# Reviewing a minibinder against a putative glucose-6-phosphate 1-epimerase

The binder covers a largely hydrophobic helix near the target's N-terminus, along with the loop leading into it and neighbouring strands and loops. The target is a putative glucose-6-phosphate 1-epimerase from Planctomycetota, and the binder is a 73-residue miniprotein that meets it mainly through a long loop and helix 3.

Target sequence: MIGRSSHFFLASFMQSILDQLALKFSLPGLRFELGRGRLVKAVVETDLAEGEIYLYGAHLTHFQPAGEAGVLWMSDESVFEVGKPIRGGVPICFPWFGPHPTDPAAPLHGDARIRHWDLEAAEIDGDGVVILTLATSIDDFTLTYQVTFGRSLAILFRVELSKHANGSVSFEEALHTYCSVQDIQQALIEGLESASYADKVDGMKRKPATDESIHFTGECDRIYFTAAADCILHDTAMRRSIKIRKSNSQCTVVWNPWIDKSVAMRDFGDDEWQSMVCIETANVAPHSIELKPGGSHVMTAEISVVS

Starting binder sequence: MTLKEIKEKAKNASSKSEIKEVLKDFVDYLKENGLDSSILDSDYVKDMSFDYLSFGLKEFIDEVEEFEEEEEE

All structures here, and every verdict on whether binding rises, falls or holds, come from computation and not from measurement. Each step makes its replacements in the best design so far.

## 1. M48F and Y52L

In the binder's loop, M48 lies against target F13 and H116. Y52, in helix 3, touches target I17, Q20, L21, H116 and D118 and hydrogen-bonds to the backbone of L119.

Together the replacements are predicted to strengthen binding, and both are kept. F48 rests on target I17 and H116, while L52 retains I17, Q20 and L21. Binder Y44 also shifts, gaining a hydrogen bond to the backbone of target V40. Better nonpolar packing around I17 may outweigh the lost tyrosine bond, though neither replacement can be credited alone.

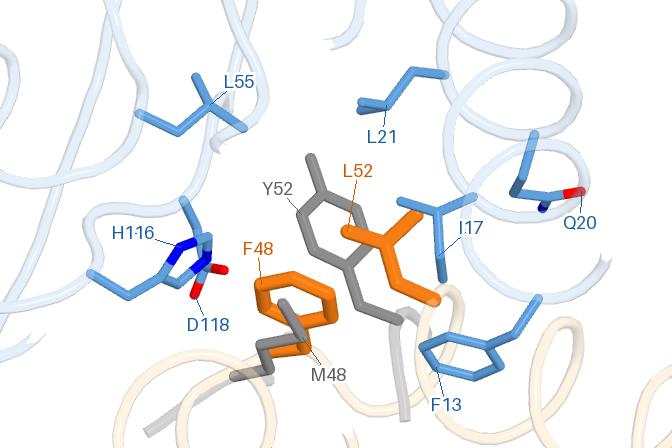
M48F and Y52L, with old side chains in gray, new ones in orange, and target residues including F13, I17, L21 and H116 in blue. Here and below, any dashes link polar atoms that lie close in one sampled model; the discussion ignores those that don't recur across predictions.

## 2. L35Y and E59K

Loop residue L35 only grazes target I2 and S6, and E59 in helix 3 sits against target S16.

This variant is predicted to bind better and becomes the best design so far. Y35 lies against target R4 and F9, binder N33 and D36 gain backbone hydrogen bonds with R4, and K59 still meets S16. The ring plausibly helps seat the target's N-terminal loop, although the charge reversal may also contribute.

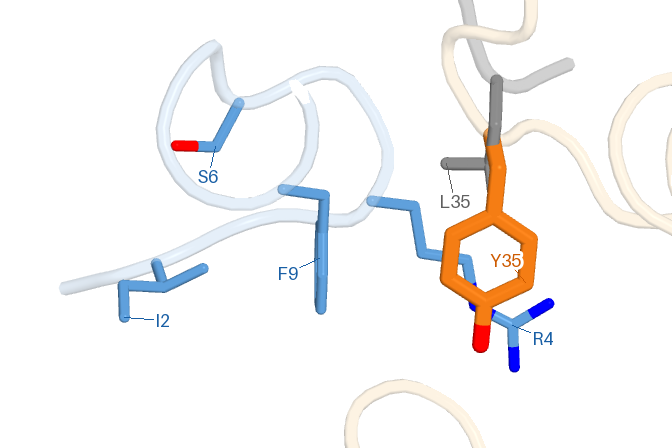
L35Y beside target I2, R4, S6 and F9.

## 3. F60T

F60 projects from helix 3 onto target F9 and F13.

Threonine is predicted to strengthen binding and is carried forward. T60 touches only F9 in this model, but binder L57 now reaches target F13, binder L40 reaches target L10, and binder D36 hydrogen-bonds to target H7. Removing a bulky ring probably lets its neighbours settle closer to the target helix.

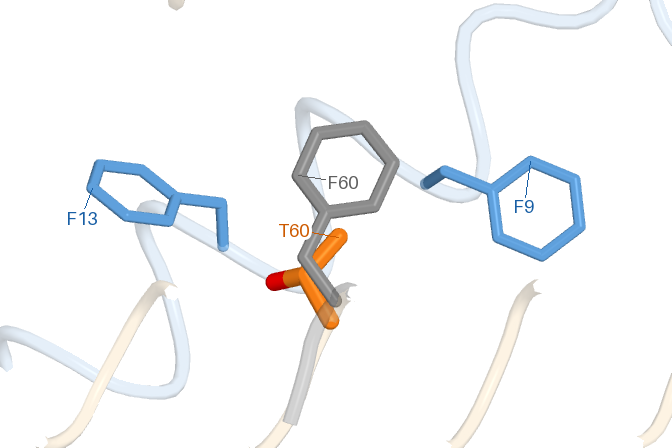
F60T with target F9 and F13.

## 4. Y44P and E63L

In the loop, Y44 contacts target L39 and V82 and hydrogen-bonds to the V40 backbone. In helix 3, E63 touches target F9 and hydrogen-bonds to S12.

The pair is predicted to weaken binding greatly and is dropped. P44 keeps only target L39, L63 keeps only F9, and binder F48 moves from target H116 to V40. Losing the ring and the hydrogen bonds could explain this, as could proline's constraint on the loop. This step cannot separate the causes.

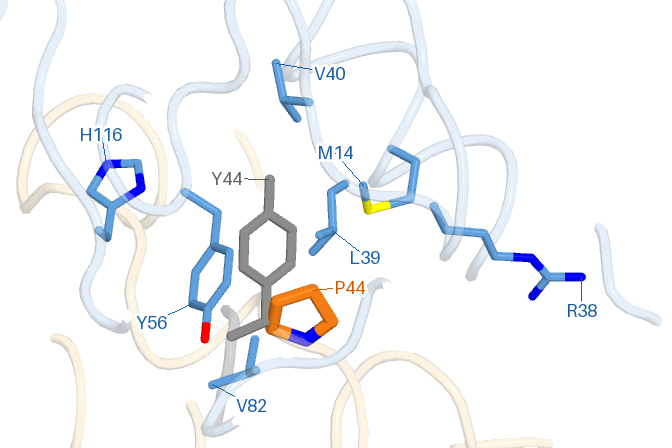
Y44P among target residues including L39, V40, V82 and H116.

## 5. I39L, L40Y and F67L

The binder's loop places I39 against target L10, M14 and R38, and L40 against target L10 and F13. F67, late in helix 3, covers target I2, G3, R4 and F9.

The variant is predicted to bind far worse, and none of its replacements is retained. It cannot be placed reliably on the target, so there are no new contacts to interpret. Tyrosine may crowd a hydrophobic site, or leucine may cover too little at position 67, but both ideas are conjecture.

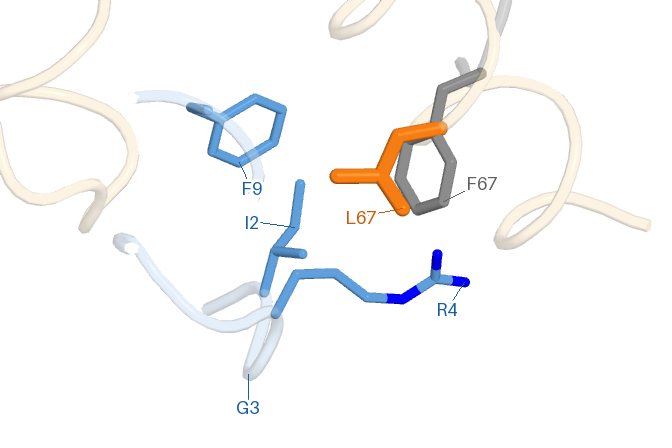
F67L with target I2, G3, R4 and F9.

## 6. D51N

D51, near the start of helix 3, makes only glancing contact with target K24.

The replacement is predicted to weaken binding, so aspartate stays. N51 has no lasting contact with the target. Since asparagine is similar in size but neutral, lost attraction to the lysine is a likely reason.

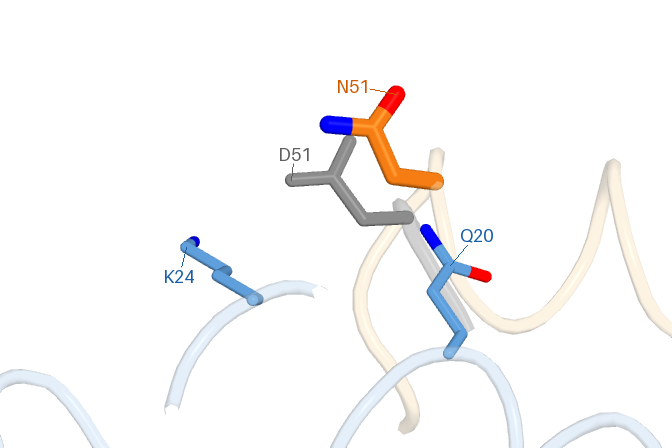
D51N near target Q20 and K24.

## 7. S49Q and L52E

Loop residue S49 brushes target H116 and D118, while L52 in helix 3 rests on target I17, Q20 and L21.

With both replaced, the design is predicted to bind worse and is set aside. Q49 hydrogen-bonds to target K24, D118 and E120, and E52 adds a salt bridge with K24 while keeping the leucine's partners. These contacts do not explain the decline. One possibility is that burying a carboxylate beside I17 and L21 costs more than the new bonds return.

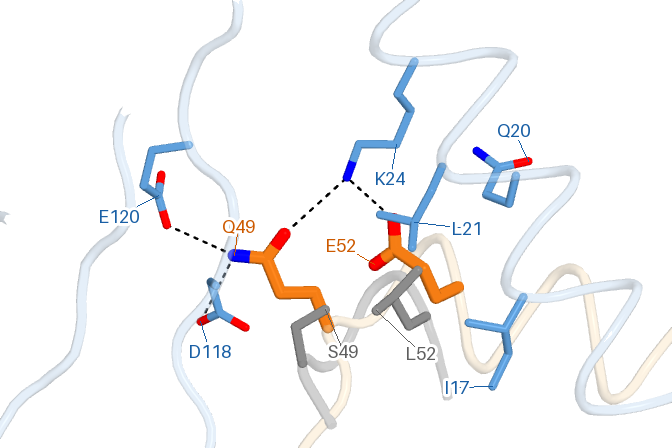
S49Q and L52E with target I17, Q20, L21, K24, D118 and E120.

## 8. S38P

S38, in the binder's loop, scarcely reaches target L10.

Proline here is predicted to weaken binding and is not kept. P38 makes no stable target contact, and binder N33, Y35 and D36 all lose their interactions with target R4. Proline restricts the backbone and lacks an amide hydrogen, so it probably reshapes the stretch just before it.

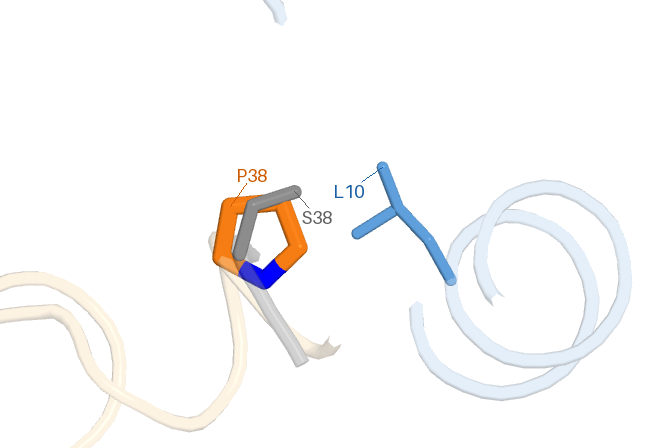
S38P beside target L10.

## 9. G56A

G56 in helix 3 has only marginal contact with target F13, S16 and I17.

The alanine variant is predicted to bind better and becomes the best design so far. Its methyl group nestles against F13 and I17, and binder D47 gains contact with target H116. Alanine likely fills a small hydrophobic gap, and it may also steady the helix.

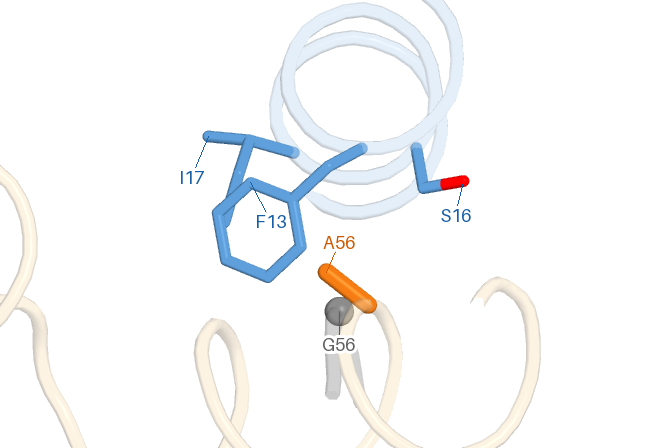
G56A with target F13, S16 and I17.

## 10. I39V

Binder I39 leans from the loop onto target L10, M14 and R38.

Predicted binding is essentially unchanged, and isoleucine remains. Valine keeps L10 and M14 but lets go of R38, which suggests that the hydrophobic contacts are the ones that matter here.

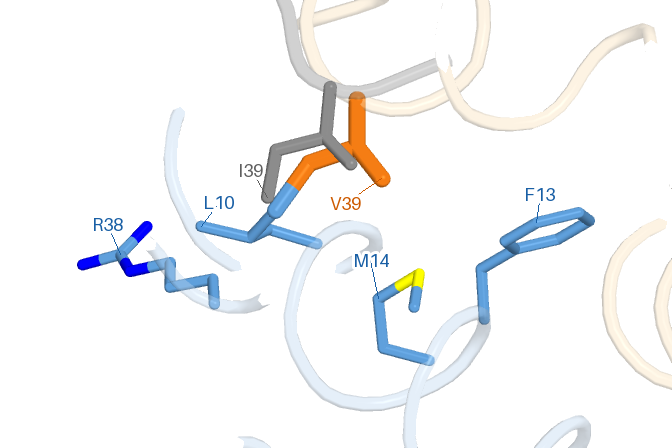
I39V with target L10, F13, M14 and R38.

## 11. D47Q

Loop residue D47 lies against target H116.

Glutamine is predicted to weaken binding and is discarded. Q47 keeps that contact and adds a hydrogen bond to the H116 backbone, but binder N33 and D36 lose their bonds to target R4, and D36 also loses its bond to H7. The local gain may come at the price of shifting the loop's other end.

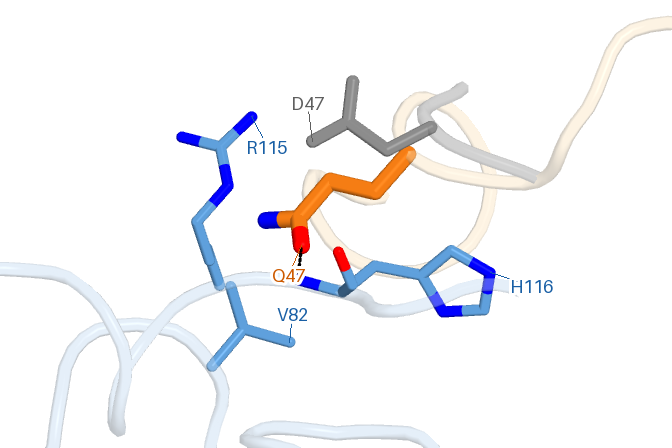
D47Q near target V82, R115 and H116.

## 12. L57F and F67Y

Both positions are in helix 3, where L57 touches target F13 and F67 covers target I2, G3, R4 and F9.

The resulting design is predicted to bind much worse, so both original residues stay. F57 hardly meets F13, Y67 touches only target M1, and binder D36 and L40 lose contact with target L10. One or both larger side chains may fit poorly, and the added hydroxyl may be unwelcome in the site F67 occupied.

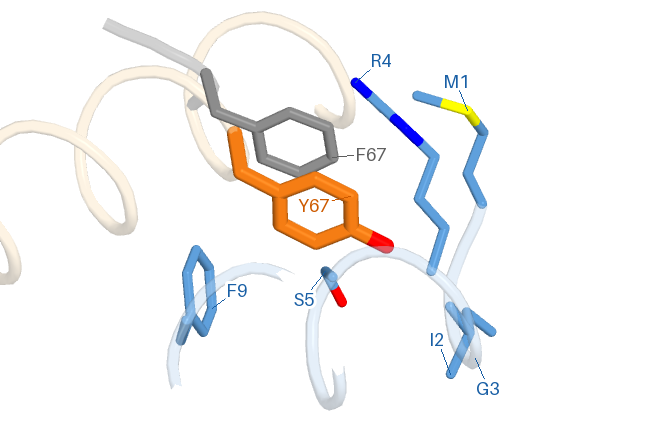
F67Y with target M1, I2, G3, R4, S5 and F9.

## 13. Y35F, D36P and E63L

In the loop, Y35 lies on target R4 and F9, while D36 touches target L10 and hydrogen-bonds to H7 and the R4 backbone. In helix 3, E63 contacts target F9 and hydrogen-bonds to S12.

The combination is predicted to strengthen binding, and all three replacements are kept. F35 retains R4 and F9, P36 fits against target S5, S6, H7 and L10, and L63 stays on F9. Closer packing and a stiffer loop may repay the lost hydrogen bonds, though the individual contributions are unknown. Because E63L is tolerated here, Y44P is the likelier cause of the decline in step 4.

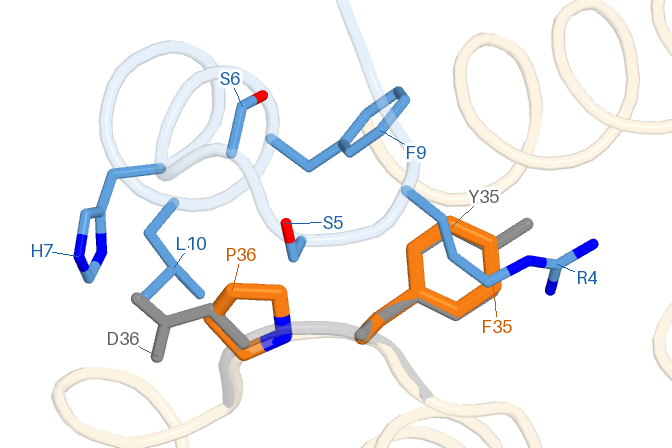
Y35F and D36P with target R4, S5, S6, H7, F9 and L10.

## 14. P36F

Loop residue P36 sits against target S5, S6, H7 and L10.

Phenylalanine is predicted to weaken binding sharply, and proline is retained. No dependable bound arrangement emerges, so contacts cannot explain the result. The ring may be too large for a site that accepts aspartate and proline.

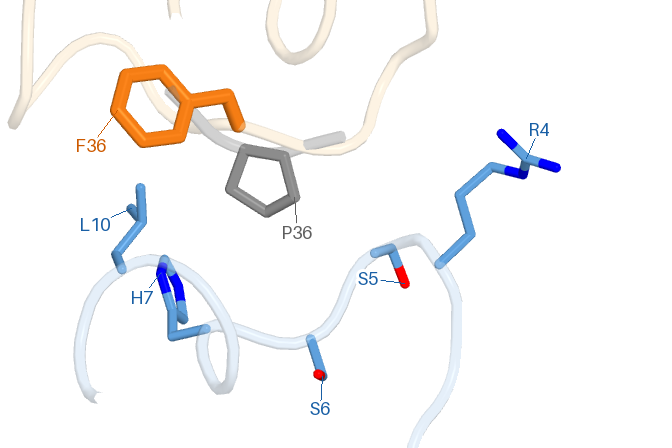
P36F, with the variant laid onto the earlier design's pose, beside target R4, S5, S6, H7 and L10.

## The final design

The best design overall comes from step 13 and carries Y35F's phenylalanine in place of the original leucine, plus D36P, M48F, Y52L, G56A, E59K, F60T and E63L. It is predicted to bind far better than the starting design, and its interface is modelled with confidence.

Final binder sequence: MTLKEIKEKAKNASSKSEIKEVLKDFVDYLKENGFPSSILDSDYVKDFSFDLLSFALKKTIDLVEEFEEEEEE

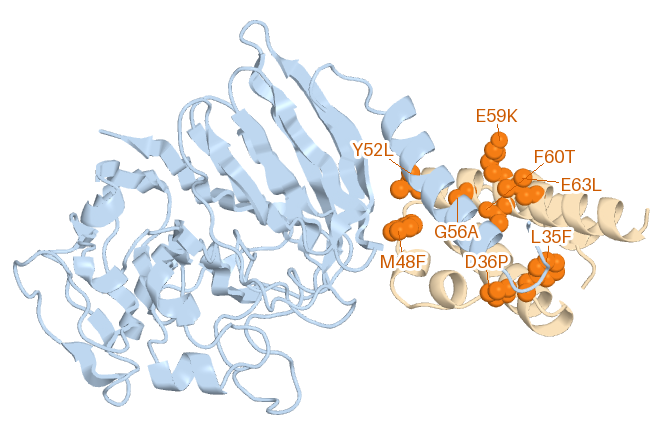
The whole final complex, with the target in pale blue, the binder in pale orange and side chains that differ from the start as orange spheres.

## What this target wants

The predictions favor nonpolar side chains of the right size along target F9, L10, F13, M14, I17 and L21. From the binder's loop, that means F35 and F48, a compact P36, isoleucine or valine at 39, and L40. From helix 3, it means L52, L57, L63 and F67, with small residues at 56 and 60. Around this core, the models favor keeping binder Y44 by target V40 and the backbone bond from binder N33 to target R4. They also favor an acidic residue at 51, which forms a salt bridge with target K24 in the final model.

The predictions disfavor a bulky ring at 36 and proline at 38, and probably proline at 44. Charge at 52, larger rings at 40 or 57, and replacing F67 also look risky, though each appears only in combination. Longer polar side chains at 47 and 49 add hydrogen bonds in designs predicted to bind worse, so a new bond is best weighed against its effect on the whole interface.